Researcher: A helical methionine sits amid the binding site on our target, a gamma-glutamylcyclotransferase AIG2-like domain-containing protein from Wenyingzhuangia. The binder is a nanobody, numbered sequentially along its chain.

Target: MYKLFTYGTLQDETVQQMLFNKKIKGIPDSIIGFDKKEINLEGNIYPILIKNQKSLEKIKGTCYNLSESDILICDEYEGCEYKRITTKLTSGIKAWVYISSKE

Starting nanobody: QVQLQESGGGLVQAGGSLRLSCAASGSFRMIQVAGWYRQAPGKQRELVAAISRGGRANYANSVKGRFTISRDNAANTVYLQMNSLKPEDTAVYYCNVVVKDDFGFHVLYWGQGTQVTVSS

A model of the two together, with the target as the first chain:
Amino acid sequence: MYKLFTYGTLQDETVQQMLFNKKIKGIPDSIIGFDKKEINLEGNIYPILIKNQKSLEKIKGTCYNLSESDILICDEYEGCEYKRITTKLTSGIKAWVYISSKE
Amino acid sequence: QVQLQESGGGLVQAGGSLRLSCAASGSFRMIQVAGWYRQAPGKQRELVAAISRGGRANYANSVKGRFTISRDNAANTVYLQMNSLKPEDTAVYYCNVVVKDDFGFHVLYWGQGTQVTVSS
Repeated sequence: MYKLFTYGTLQDETVQQMLFNKKIKGIPDSIIGFDKKEINLEGNIYPILIKNQKSLEKIKGTCYNLSESDILICDEYEGCEYKRITTKLTSGIKAWVYISSKE
Repeated sequence: QVQLQESGGGLVQAGGSLRLSCAASGSFRMIQVAGWYRQAPGKQRELVAAISRGGRANYANSVKGRFTISRDNAANTVYLQMNSLKPEDTAVYYCNVVVKDDFGFHVLYWGQGTQVTVSS
């Protein structure tokens, strides 16, 4: 089983149903070590995370327990613009998170 | 912006077939996942079928073996082939699409809905 923390559209039940043909129960959690900023792209406001190991800002999201097949579905959904790394959530749980592939 | 154009609905006799189309247009990189939801009067909206960017499909149990979802990536169009239609398939069908926009973000869009009516 894989623990995945997400702060994006993977939390949307509509997206979950399309990806997994089910809704997945998750537990609210957070991460630190990132700055959350908003960028304006063609009139739309988008949140982005910028790695900042000194940041104590809690970025809220949801942690899910996923099967191996489900995490591979998430990999396809996130695409090559993202990569998975492990991190420690503020709850103490070790989980995967998607971050930008560009460093 | 992305716009969804749905077509292919209508009235059909039980046992008949319909093919729904949902064409996405506008500025975006690709469709990440797409699907069809339906809502009958007095009922909650339910997922009918979905298809991933790689073509992996899933279906509601009530439509397995009768409906087939597919996509044409060059046309940015998603199709739902509905065979062996039953009166209980009567509903408004909504296309739902998640795109990766030009900046790499995922954005959800819903179609306006198309009526499917199956007479007994």

How do they meet?

Modeller: The structures are modelled, so every effect on binding is a prediction too. That methionine, target M18, lies against binder V33, Y37, L47, A50 and N96. CDR1 and CDR3 share target Y77 and E81, CDR2 meets target E76, and CDR3 extends over a hydrophobic patch around target L41 and Y46.

Researcher: What does A50W/N96F/K100R/H106R do to the nanobody?

Modeller: It is predicted to weaken binding greatly. Bulky rings replace smaller residues against target M18, while arginines replace CDR3 residues that hydrogen-bond to the backbone of target E78 and Y77. No reliable pose emerges, and no single substitution can be blamed.

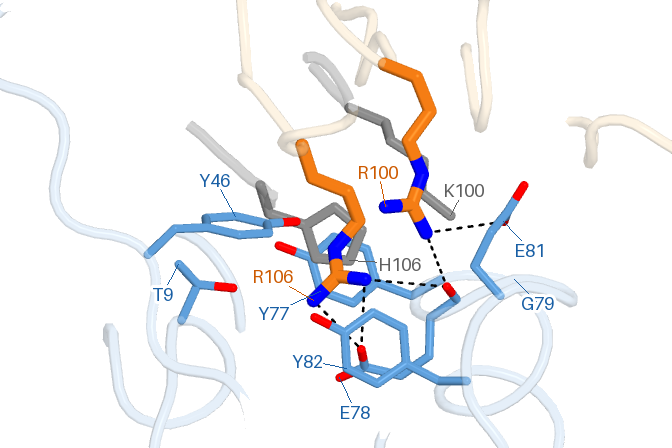
H106R and K100R near target Y77, E78 and E81, with old side chains gray, new ones orange and target residues blue. In every panel, a dashed line is a polar contact in that particular model; a bond that most other predictions lack is treated as absent in the text.

Researcher: And A34F/G35L/R53Y/H106F?

Modeller: Predicted affinity is far lower. Binder A34 and G35 originally graze target M18, R53 rests on target E76, and H106 on target Y77 and E78. Crowding near the methionine is plausible, but the variant's placement is uncertain.

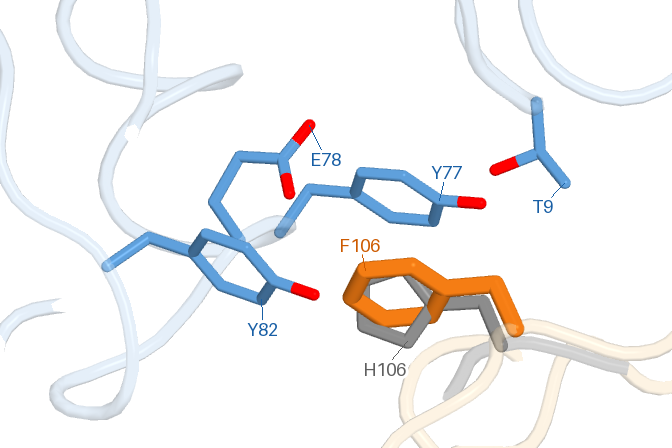
H106F, overlaid on the baseline pose, near target Y77 and E78.

Researcher: What about G35T alone?

Modeller: It comes out far behind in the prediction, with no dependable pose. This CDR1 glycine only brushes target M18, so I infer that there is no room for a side chain, or that the fold needs glycine's backbone freedom.

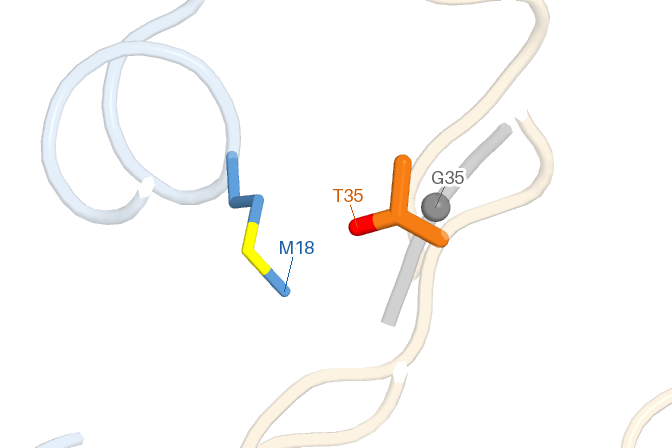
G35T beside target M18.

Researcher: How does Y59L fare in CDR2?

Modeller: Predicted affinity is about the same. Tyrosine and leucine both just skim target N21, suggesting that the ring contributes little. The starting design remains the baseline.

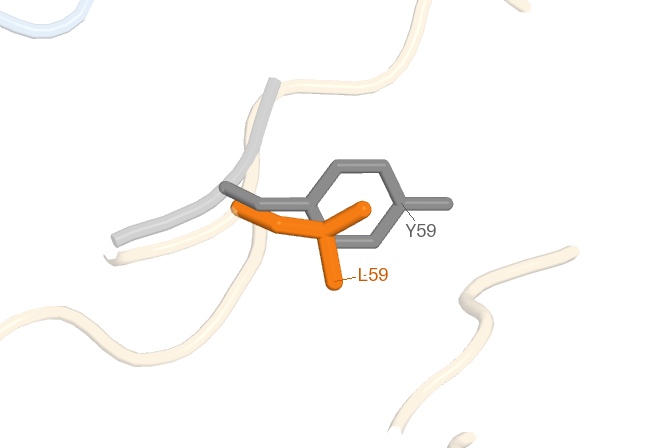
Y59L, with no target residue near enough to draw.

Researcher: And F103W in CDR3?

Modeller: The prediction is essentially level, so it is not kept. Phenylalanine lies against target L41 and E42, whereas tryptophan only grazes target N44 and Y46. That exact packing seems dispensable when another aromatic takes over.

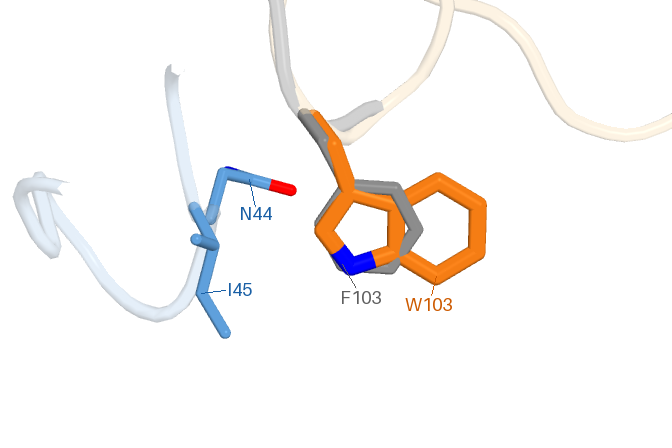
F103W near target N44 and I45, with the old binder overlaid on the new pose.

Researcher: What about F103E?

Modeller: That is predicted to weaken binding. Glutamate gives up the ring's packing and scarcely reaches target I39, while binder D101 and F105 lose contact with target Y46. A negative charge probably suits neither the hydrophobic patch nor nearby target E42.

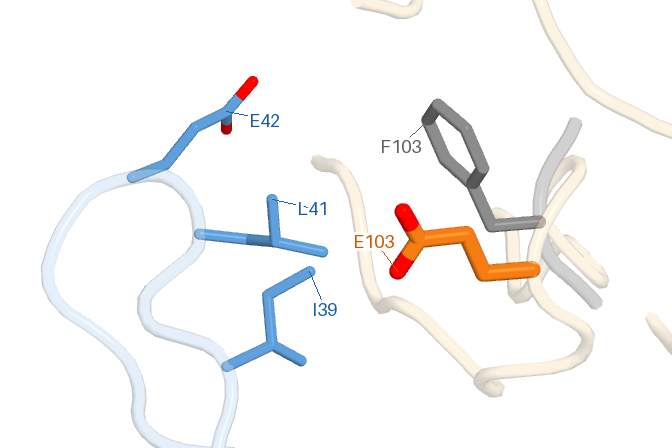
F103E near target I39, L41 and E42.

Researcher: What happens with Q32P in CDR1?

Modeller: It comes out ahead in the prediction and becomes the baseline. Proline loses glutamine's hydrogen bond to the backbone of target Y77 but still leans on that residue, and binder N58 gains a bond to the backbone of target L19. Proline's rigidity may hold the loop in a useful shape.

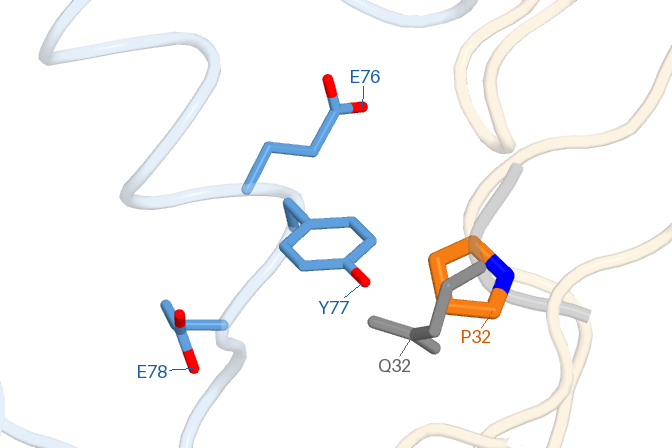
Q32P beside target E76, Y77 and E78.

Researcher: And V107T on that baseline?

Modeller: Predicted binding hardly changes, and valine stays. The more polar threonine loosens this CDR3 contact with target Y46, and binder G54 loses its backbone hydrogen bond to target E76. Both losses appear tolerable.

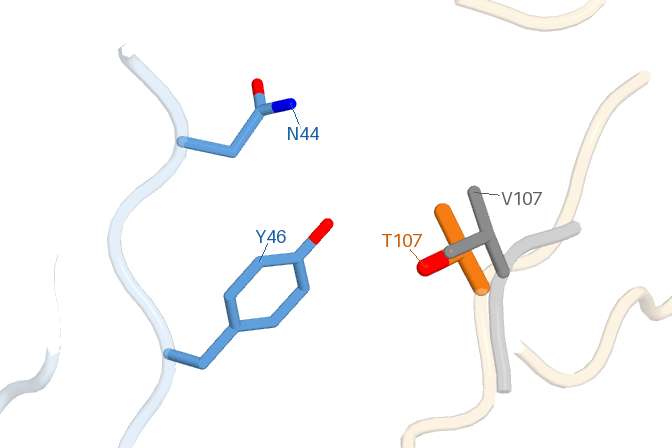
V107T near target N44 and Y46.

Researcher: What does N96E do?

Modeller: It ties with the baseline in the prediction. Glutamate keeps the contact with target M18 and adds a hydrogen bond to target T14, but approaches the negative target D12. That repulsion and the loss of binder G54's bond may offset the gain.

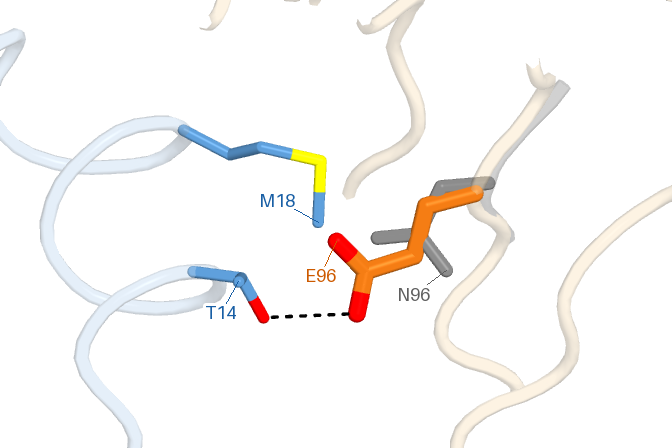
N96E beside target T14 and M18.

Researcher: And A50G in CDR2?

Modeller: Predicted affinity is little changed. Removing the methyl leaves only a glancing contact with target M18, and binder F105 slips off target I39 and L41. The contacts don't explain why this costs so little.

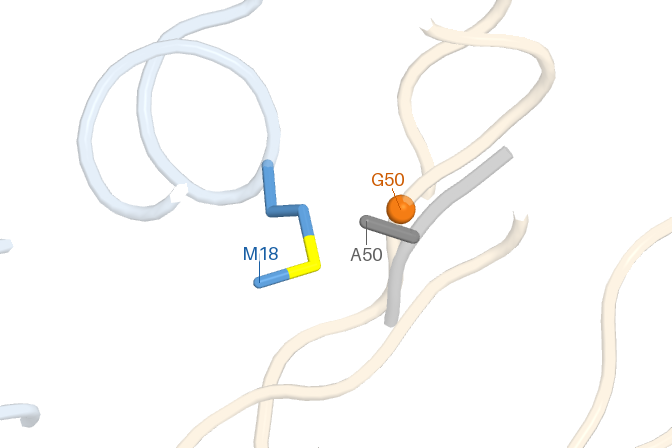
A50G beside target M18.

Researcher: What about N96Y?

Modeller: It also comes out level in the prediction. Tyrosine keeps target M18 and adds packing against target T14, while binder G54's bond is lost. This position seems accommodating, but neither replacement there is kept, nor is A50G.

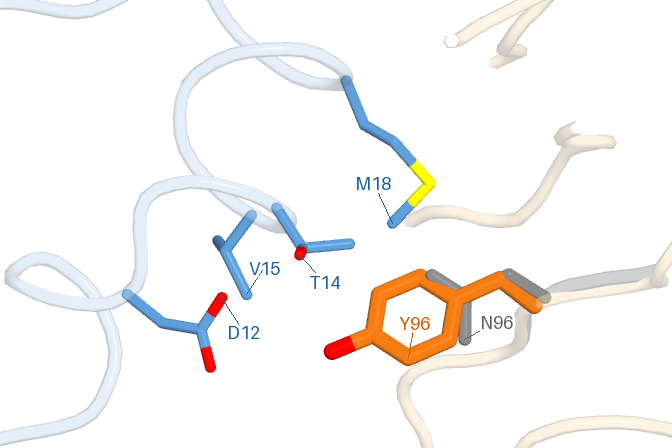
N96Y near target D12, T14, V15 and M18.

Researcher: How does G35I/F103L/F105M/V107Q compare?

Modeller: It is predicted to weaken binding sharply. The original CDR3 residues cover target I39, L41 and Y46, and their replacements cannot be placed reliably. Given G35T, losing the glycine could be enough, although the other substitutions may contribute.

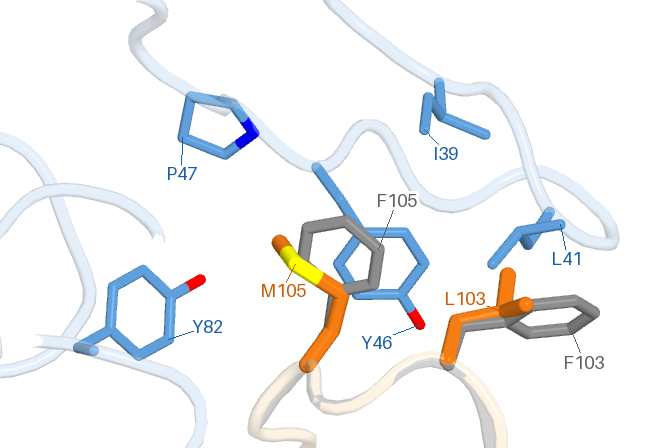
F105M and F103L, overlaid on the baseline pose, near target I39, L41 and Y46.

Researcher: And the charge reversal D101R?

Modeller: Predicted affinity holds steady, so the baseline stands. Aspartate only brushes target Y46 in this baseline, whereas arginine forms a salt bridge with target E42. Binder V33, G54 and N58 lose contacts with target Y77, E76 and L19 respectively, perhaps cancelling the benefit.

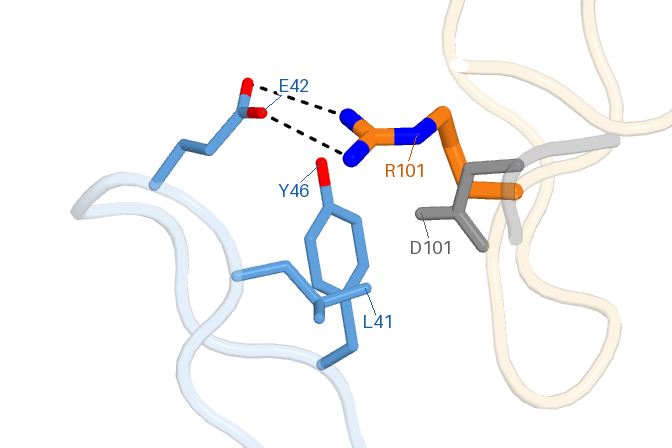
D101R near target L41, E42 and Y46.

Researcher: What does M30Y do in CDR1?

Modeller: It is predicted to strengthen binding, and joins Q32P in the baseline. Methionine has no lasting target contact, while tyrosine both rests against target E81 and hydrogen-bonds to it. A ring tipped with a hydroxyl seems well suited to that glutamate.

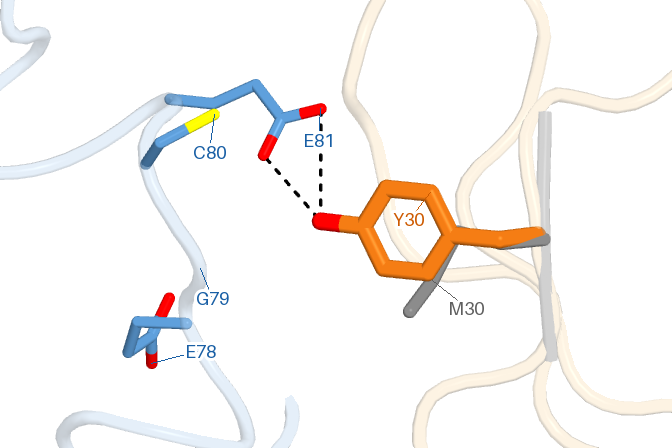
M30Y near target G79 and E81.

Researcher: And Y30V/S52V/G54P/R56N?

Modeller: That variant falls far behind in the prediction. Binder position 30 lets go of target E81, positions 52 and 54 lose hydrogen bonds to target E76, and position 56 leaves target I73. Valine lacks serine's hydroxyl, and proline has no backbone NH. A new salt bridge from binder R53 to target E76 apparently cannot compensate, though the individual costs are unknown.

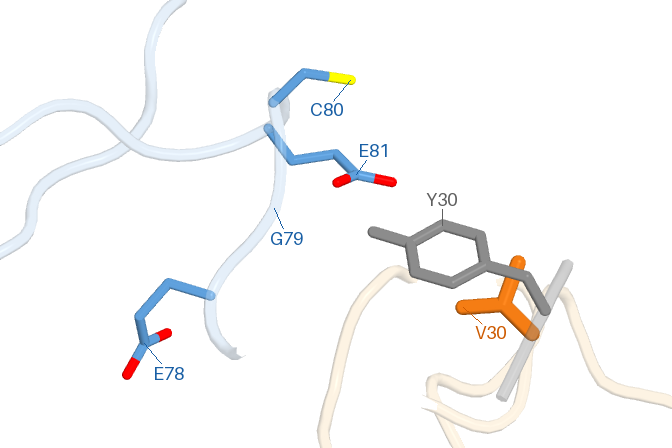
Y30V near target G79 and E81.

Researcher: How does F103E behave on the present baseline?

Modeller: Predicted affinity is again lower. The packing against target L41 and E42 disappears, glutamate finds no stable partner, and binder D101 loses the hydrogen bond it makes to target Y46 in this baseline. That supports the inference that an acid is unwelcome here.

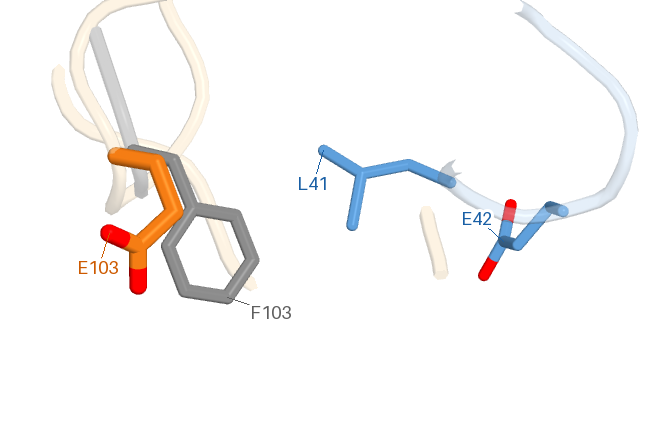
F103E near target L41 and E42.

Researcher: What about Y30W/A50G/S52A/L108Y?

Modeller: Predicted affinity is much lower. Tryptophan trades target E81 for G79, glycine retreats from target M18, and binder positions 52 and 54 lose their bonds to target E76. Binder Y108 exchanges target V15 for T9 and D12, hydrogen-bonding to the latter. Both variants that alter Y30 and S52 disrupt bonds to the same glutamates, which is suggestive but isolates neither position.

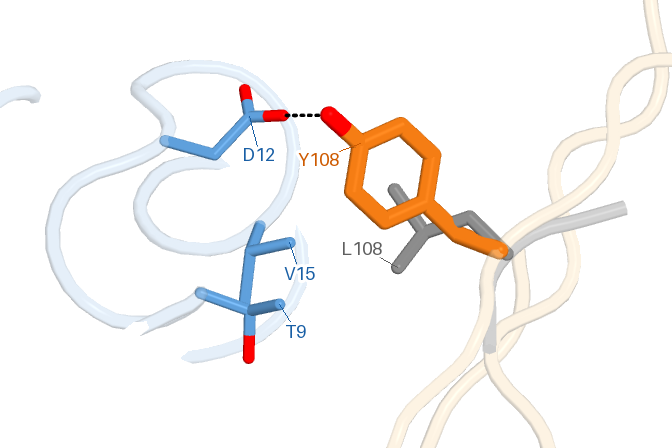
L108Y near target T9, D12 and V15.

Researcher: And A34G/D101T/F105V/H106N?

Modeller: It comes out ahead in the prediction and becomes the baseline. Binder G34 still only grazes target M18, and T101 swaps a hydrogen bond to target Y46 for packing against target L41. V105 retains target Y46 and I48, while N106 keeps the bond to target Y77's backbone but releases target T9 and E78. Binder G104 gains a backbone bond to target Y82, with packing both gained and lost elsewhere. Smaller side chains may let CDR3 settle better, but no substitution earns individual credit.

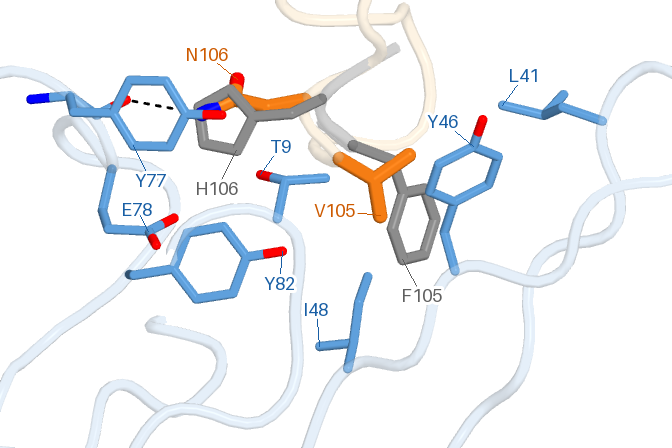
F105V and H106N near target Y46, I48, Y77 and Y82.

Researcher: Which design is best overall?

Modeller: The one carrying M30Y/Q32P/A34G/D101T/F105V/H106N. Its predicted affinity is far higher than the starting design's, and its interface is modelled with confidence.

Final nanobody: QVQLQESGGGLVQAGGSLRLSCAASGSFRYIPVGGWYRQAPGKQRELVAAISRGGRANYANSVKGRFTISRDNAANTVYLQMNSLKPEDTAVYYCNVVVKTDFGVNVLYWGQGTQVTVSS

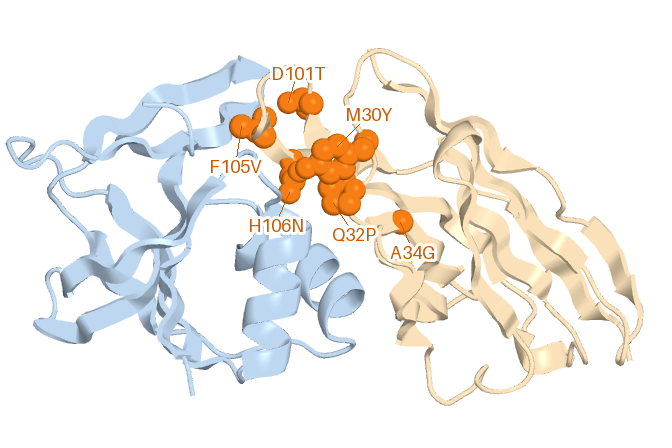
The final complex, with the target pale blue, the binder pale orange and substituted side chains as orange spheres.

Researcher: So what does this target want from a binder?

Modeller: Around target M18, the predictions favor compact residues, with binder V33 and A50 providing packing and glycine at 35, while position 96 tolerates variety. At target Y77, they favor proline at binder position 32, alongside V98 and a hydrogen-bonding side chain at 106.

The acidic residues suit donors and positive charges: binder Y30, R29 and K100 for target E81, and binder S52, R56 and the G54 backbone for target E76. The patch of target I39, L41, Y46 and I48 suits an aromatic at binder position 103, with valine sufficient at 105 in the final combination.

The predictions argue against a side chain at binder position 35, glutamate at 103, and combinations that strip hydrogen bonds from both target E76 and E81.